Mutating a nanobody against antibiotic biosynthesis monooxygenase

The target is antibiotic biosynthesis monooxygenase from Myxococcota: MNEEIVWTLDGDIREGKQDELRALLSRASESVESEEAGTLGWEMFLSEDGTKLHALERYADSKAALAHLGGFAKIAKDFMAMVEVTGFAVYGAASEELRAAIADWQPRYHAPFGGFRR

The starting nanobody, numbered sequentially along its chain, is: QVQLVESGGGLVQAGDSLRLSCAASGRRSIFVVMGWFRQAPGKERERVASINFLEPTIDYADSVKGRFTISRDNAKRTLYLQMNTLKPEDTAVYYCAALDLVGDDYWGQGTQVTVSS

Structure prediction before any mutation:
Amino acid sequence: MNEEIVWTLDGDIREGKQDELRALLSRASESVESEEAGTLGWEMFLSEDGTKLHALERYADSKAALAHLGGFAKIAKDFMAMVEVTGFAVYGAASEELRAAIADWQPRYHAPFGGFRR
Amino acid sequence: QVQLVESGGGLVQAGDSLRLSCAASGRRSIFVVMGWFRQAPGKERERVASINFLEPTIDYADSVKGRFTISRDNAKRTLYLQMNTLKPEDTAVYYCAALDLVGDDYWGQGTQVTVSS
Repeated sequence: MNEEIVWTLDGDIREGKQDELRALLSRASESVESEEAGTLGWEMFLSEDGTKLHALERYADSKAALAHLGGFAKIAKDFMAMVEVTGFAVYGAASEELRAAIADWQPRYHAPFGGFRR
Repeated sequence: QVQLVESGGGLVQAGDSLRLSCAASGRRSIFVVMGWFRQAPGKERERVASINFLEPTIDYADSVKGRFTISRDNAKRTLYLQMNTLKPEDTAVYYCAALDLVGDDYWGQGTQVTVSS
């Protein structure tokens, strides 16, 4: 049974912060890759005009997603200083514990309906 | 900014129950920890119960285990403390507190709970 959780985050990059954000995300990506075995994908995309961040993140299960939030806390202050979060969407059967942790950001939840992922 | 407002305190008899509420309002945040603290006259503030949302864990002070239950209504942004089998020793001002993901902490102004013999 697929327990994976995918989420996306949309944000506006604050004026003048793109280069600093790139550096922060590069360091964070290295830490996540080395430290979080349950984070299966952690990808950051930039809009063509350079003003918006779109994150695509994949977790082995809800527990792995919770662990990532704990790790993200280390950089959260710097990240929020550079990005204004404007959207948050979750795909998969998130556990009650995960739902509780992210509830205040009012995620848009999407249950499995079809398809596959390799 | 985030504001926390407690309600549900009052005067009750020993053995009674009360349910405290803590409503969060203002800016949306990812809370790492939310909890209840209390301070009786002449004593230091002490933790009563807390939820860590990321581990996740729930912890209680020994003096309230089995009698108090902490919970949260996610949709209402409201933290609860169900207090059963109240004792005069539970008399205190009860405070709601939260720590968010970026490291900021928030405190309510408190609600009085008084348990008479």

All structures and binding changes here come from computer predictions for each mutant, not from measurements.

Problem: What happens to predicted binding if we go with R28Y?

Solution: It gets much weaker. The binder's Arg28, in CDR1, packs against target Asp104 and Gln106, forming a salt bridge with the first and a hydrogen bond with the second. Tyrosine lacks that positive charge, and the mutant has no reliable pose from which to read new contacts.

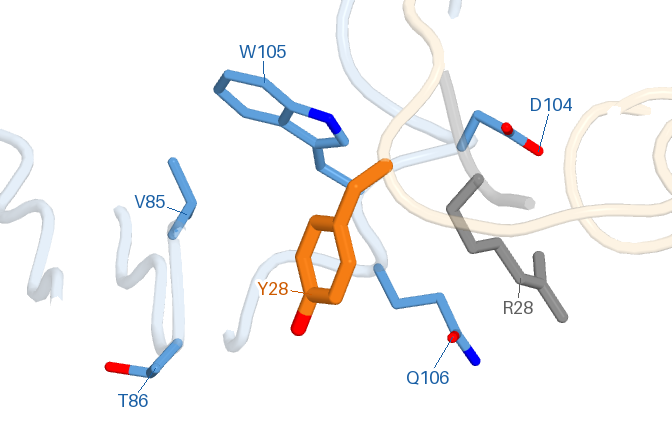
R28Y overlaid on the earlier pose near target Asp104, Trp105 and Gln106, with the old side chain gray, the new one orange and target residues blue. Only one of the repeated predictions is pictured each time, with dashes for its possible hydrogen bonds; the text follows the consensus of the predictions, so the two can differ.

Problem: Predicted gain, loss or no change from R28K?

Solution: A large loss. Lysine rests against target Trp105 and Gln106 but makes neither the salt bridge nor the hydrogen bond. Binder Arg72 pairs with Asp104 instead, while binder Ser29 and Ile30 each lose a contact. Charge alone apparently cannot replace arginine's longer reach and branched, hydrogen-bonding tip.

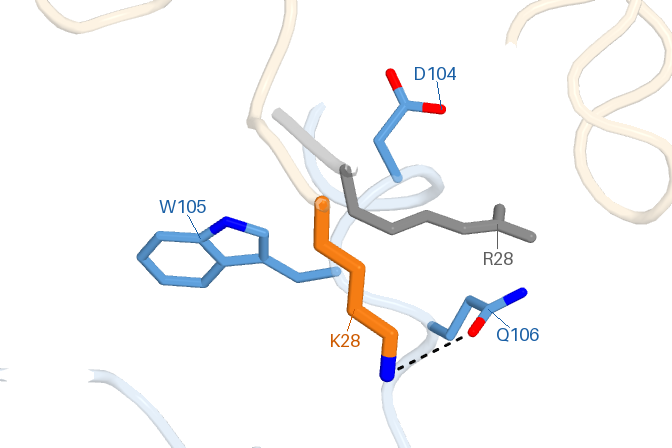
R28K beside target Asp104, Trp105 and Gln106.

Problem: Does R28L/V102P help or hurt predicted binding?

Solution: It hurts badly, leaving no trustworthy pose. Leucine cannot reproduce Arg28's polar bonds, and proline replaces a CDR3 valine that lies against target Ala76, Lys77 and Met80. Either mutation could contribute.

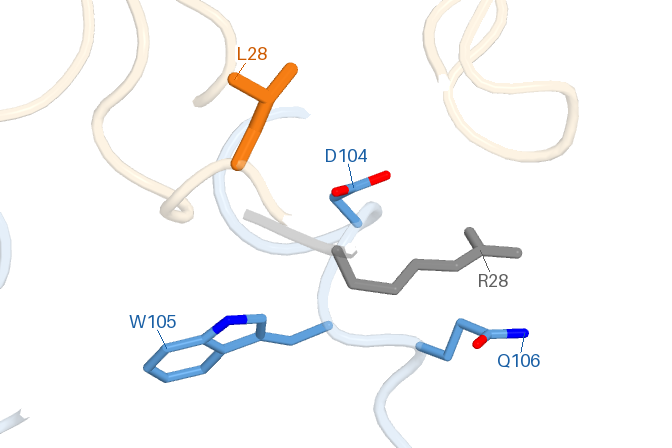
R28L overlaid on the earlier pose near target Asp104, Trp105 and Gln106.

Problem: What happens to modelled binding with F31S/L101V?

Solution: It weakens sharply. In CDR1, Phe31 only grazes target Ala101 and Asp104, whereas serine hydrogen-bonds to Asp104. In CDR3, valine keeps leucine's contacts with target Phe72, Ala73 and Ala76. Binder Ser29 and Ile30 each lose a contact, and Arg72 gains a salt bridge. Smaller side chains may fill the interface less well, but their effects cannot be separated.

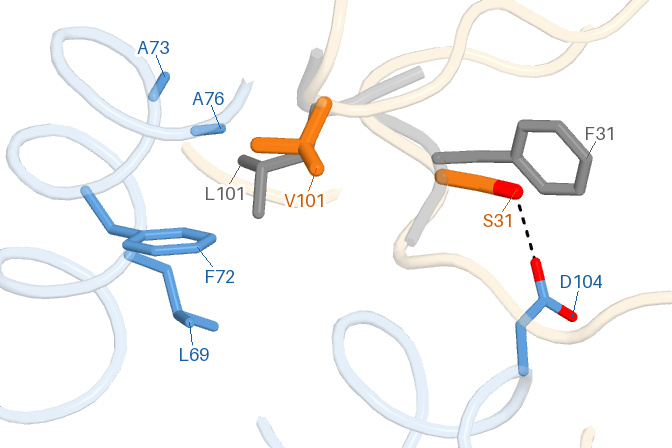
F31S/L101V with target Leu69, Phe72, Ala73, Ala76 and Asp104.

Problem: Is a gain, loss or no change expected from I30P/D105T?

Solution: A gain, and this mutant becomes the running best. In CDR1, Ile30 packs against target Ile102 and Trp105, and proline shifts to Asp104 and Trp105. Binder position 105, in CDR3, makes no lasting contact either way. Binder Arg72 gains a salt bridge to Asp104, Leu101 trades target Ala76 for Trp105, and Ser29 loses its backbone hydrogen bond. Proline may stiffen the loop usefully, though neither mutation is tested alone.

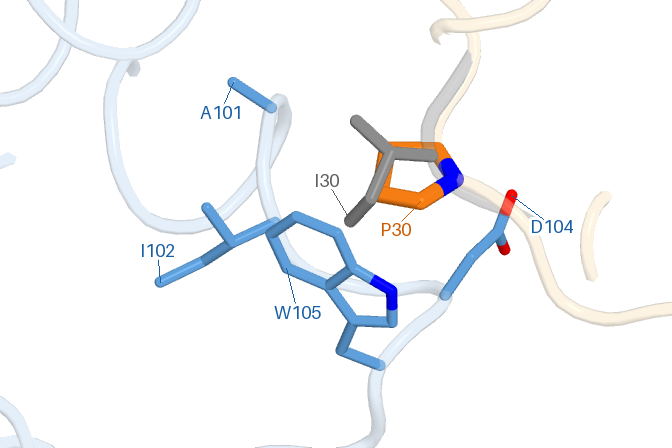
I30P among target Ala101, Ile102, Asp104 and Trp105.

Problem: Is F53T predicted to help or hurt?

Solution: It hurts. The binder's Phe53, in CDR2, covers Ala100 and Ala101 on a target helix. Threonine merely brushes target Leu66 and Ala101, and binder Arg72 loses its salt bridge. These small alanines probably leave room that a broad ring fills better.

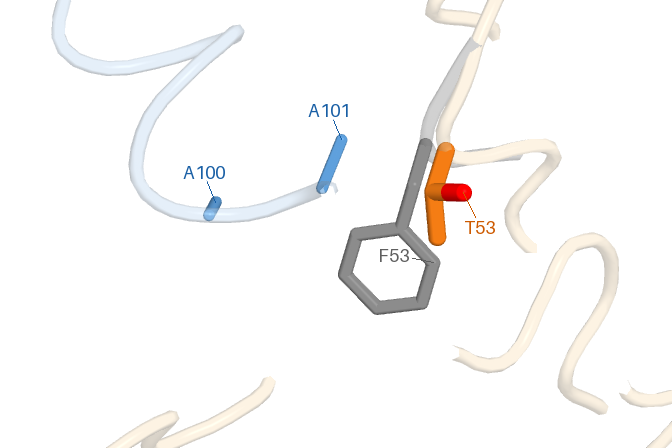
F53T beside target Ala100 and Ala101.

Problem: What happens to predicted binding if we choose R28F?

Solution: It falls steeply. Phenylalanine still touches target Asp104 but loses arginine's packing and hydrogen bond with Gln106, having no polar tip. A new backbone hydrogen bond from binder Phe31 to Asp104 and Leu101's return to target Ala76 evidently do not compensate.

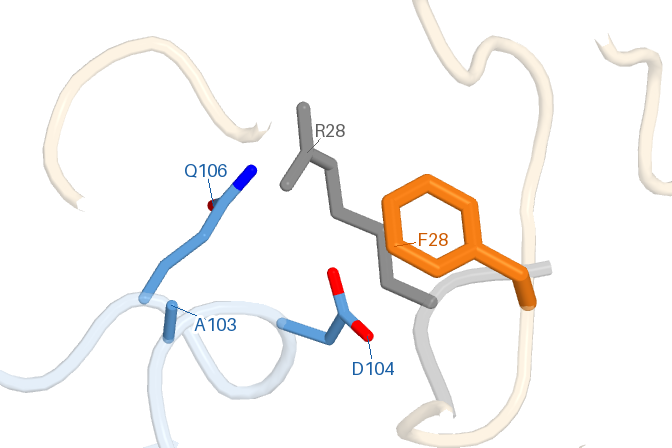
R28F with target Ala103, Asp104 and Gln106.

Problem: Gain, loss or no change in modelled binding from S29T?

Solution: A gain, so the mutation joins the running best. Serine and threonine at this CDR1 position both just skim target Asp104, so the contacts do not explain the result. Threonine's branching might steady the loop.

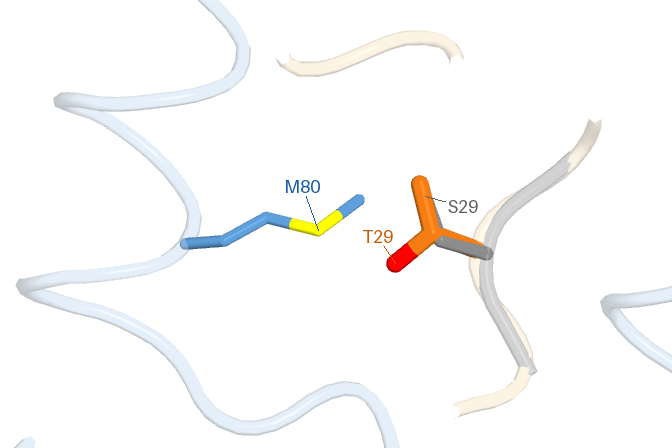
S29T near target Met80.

Problem: Should we expect R28H to help or hurt?

Solution: It hurts greatly in the prediction. In the running best, Arg28 bonds to target Asp104's side chain and backbone and to Gln106. Histidine, shorter and usually neutral, only packs against Asp104. In the binder's framework, Asn74 and Arg77 also lose packing against target Ala103 and Asp104, respectively.

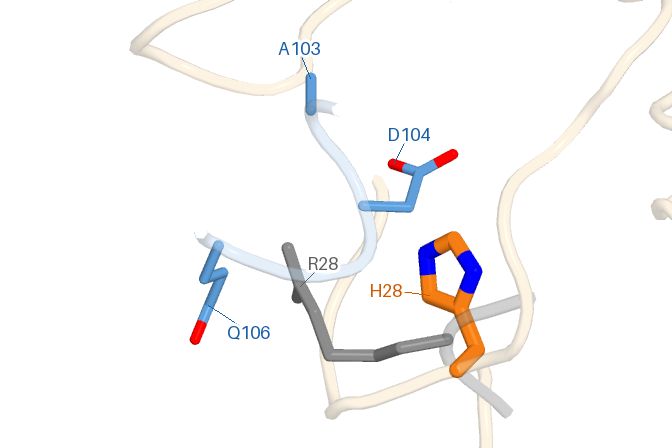
R28H beside target Ala103, Asp104 and Gln106.

Problem: What happens to computed binding with L54I?

Solution: Nothing really; it is roughly unchanged, and the running best keeps leucine. Both side chains at this CDR2 position pack against target Leu69, and binder Pro56 adds a contact with target Leu66. The patch seems to accept either hydrophobic shape.

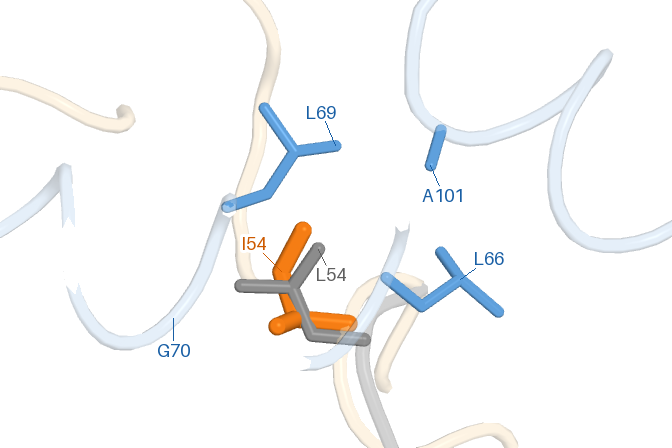
L54I among target Leu66, Leu69, Gly70 and Ala101.

Problem: Predicted gain, loss or no change from F31V/L54S?

Solution: A large loss, with no dependable pose. Valine shrinks the binder's lightly touching Phe31, while serine removes the hydrophobic partner of target Leu69. Lost packing at Leu69 is a plausible cause, but this pair cannot establish it.

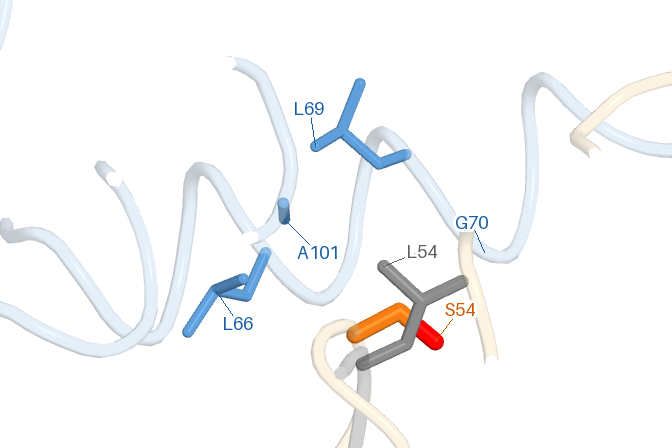
L54S overlaid on the earlier pose near target Leu66, Leu69, Gly70 and Ala101.

Problem: Does L101M help or hurt modelled binding?

Solution: Neither, so leucine stays. Methionine in CDR3 meets the same target residues, Phe72, Ala73 and Trp105. This nonpolar surface appears to tolerate a more flexible side chain of similar size.

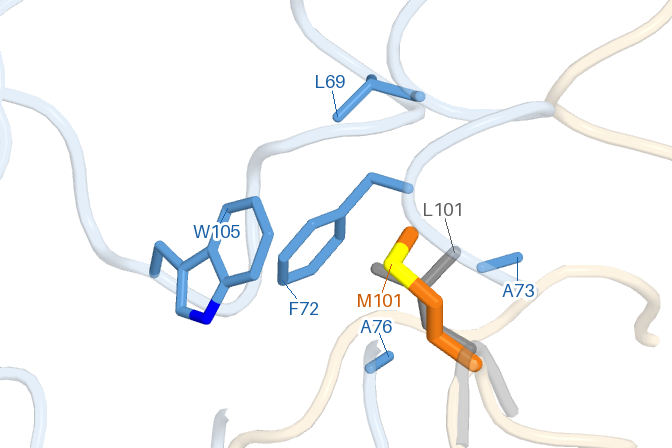
L101M with target Leu69, Phe72, Ala73, Ala76 and Trp105.

Problem: What happens to predicted binding if we put R28Y into the running best, which carries I30P/D105T and S29T?

Solution: It again gets much weaker. Tyrosine hardly reaches target Asp104 and keeps none of arginine's bonds to it or to Gln106. As with the phenylalanine and histidine mutants, binder Phe31 and Leu101 pick up contacts that do not make up the difference.

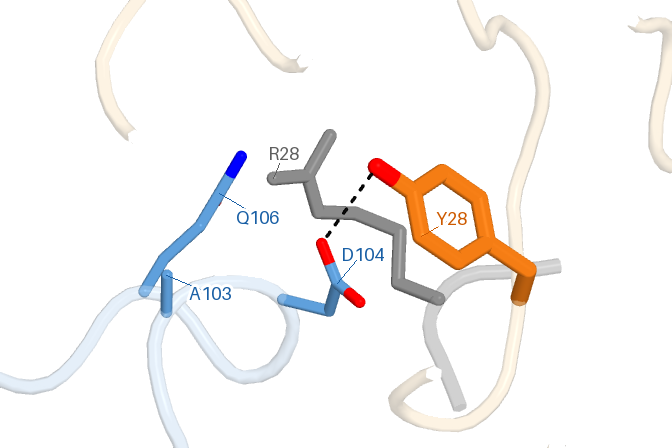
R28Y beside target Ala103, Asp104 and Gln106.

Problem: Is a gain, loss or no change expected from P30H?

Solution: A large loss. The binder's Pro30 nestles against target Asp104 and Trp105, and histidine may be too bulky there or leave the loop too loose. The mutant's pose is too uncertain to tell.

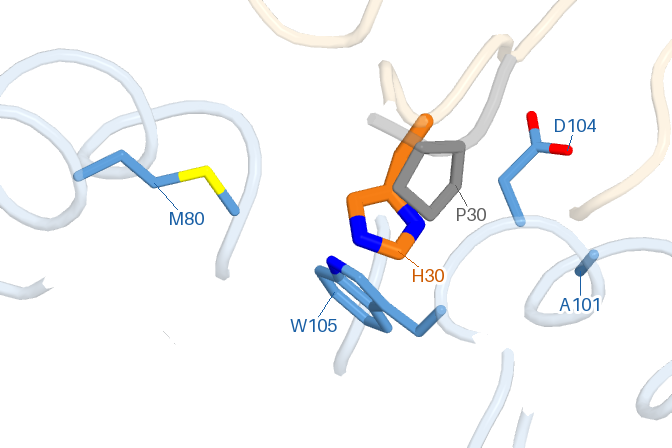
P30H overlaid on the earlier pose near target Met80, Ala101, Asp104 and Trp105.

Problem: Is F31M predicted to help or hurt?

Solution: It helps and is carried forward. Like phenylalanine, methionine only grazes target Ala101 and Asp104. Binder Arg28 even loses its salt bridge to Asp104, and Pro30 and Arg77 stop packing against that residue. The contacts therefore do not account for the gain, though a flexible side chain may let CDR1 settle more comfortably.

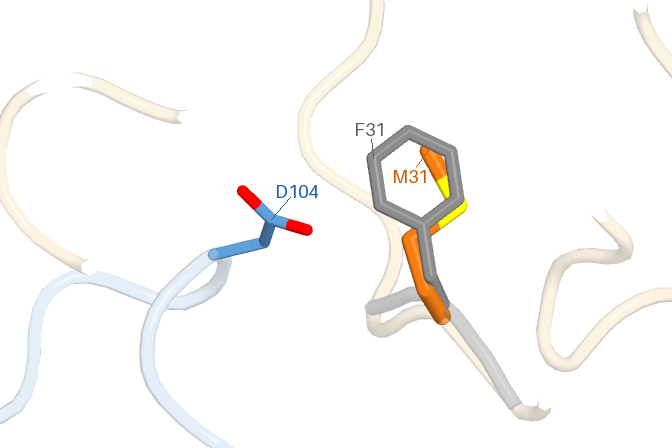
F31M near target Asp104.

Problem: What happens to modelled binding if we go with L54D?

Solution: It gets much weaker. Aspartate abandons target Leu69 and scarcely meets Leu66. Binder Arg28 also stops packing against Asp104, although Leu101 regains target Ala76. A short, charged side chain probably suits this greasy patch poorly, consistent with isoleucine being tolerated.

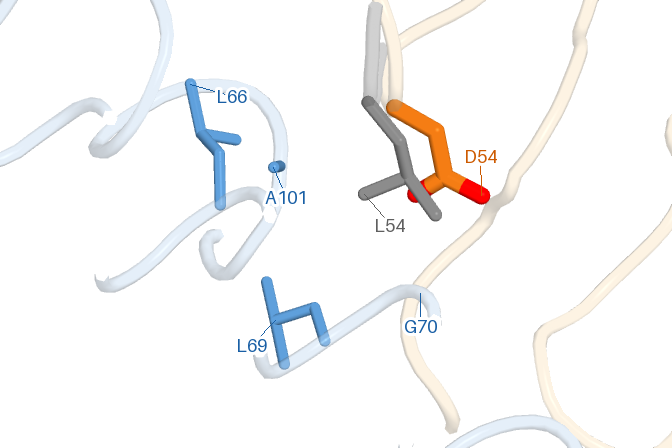
L54D among target Leu66, Leu69, Gly70 and Ala101.

The overall best design carries S29T/I30P/F31M/D105T and is predicted to bind far better than the start, with a confidently modelled interface: QVQLVESGGGLVQAGDSLRLSCAASGRRTPMVVMGWFRQAPGKERERVASINFLEPTIDYADSVKGRFTISRDNAKRTLYLQMNTLKPEDTAVYYCAALDLVGDTYWGQGTQVTVSS

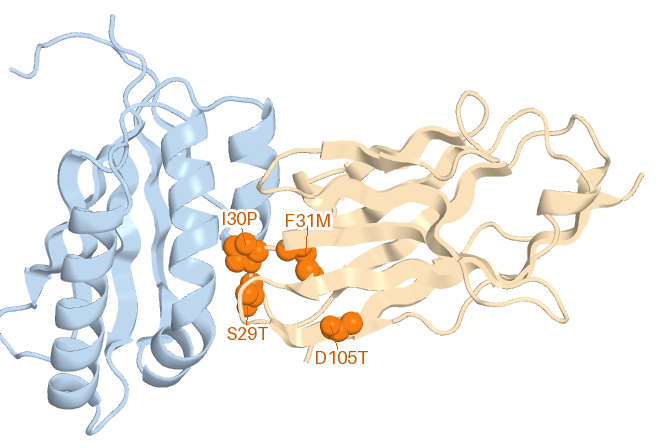
The final complex, with the target pale blue, the binder pale orange and side chains that differ from the start as orange spheres.

For this target, the predictions favor arginine at binder position 28, reaching target Asp104 and hydrogen-bonding to Gln106. That hydrogen bond may matter more than its salt bridge, which the best design lacks. The binder's framework supports this region: Arg72 and Arg77 form salt bridges with Asp104, and Asn74 packs against target Ala100 and Ala103. In the rest of CDR1, the favored residues are Thr29, which finally rests on target Met80, Pro30 against target Trp105, and a flexible Met31.

Elsewhere the predictions favor hydrophobic packing: a broad ring at binder position 53 over target Ala100 and Ala101, leucine or isoleucine at 54 against target Leu69, and leucine or methionine at 101 against target Phe72, Ala73 and Trp105. Binder Val102 keeps its place against target Ala76, Lys77 and Met80, though it is never mutated alone. They disfavor replacing Arg28, even with lysine, and putting histidine at 30, threonine at 53 or aspartate at 54.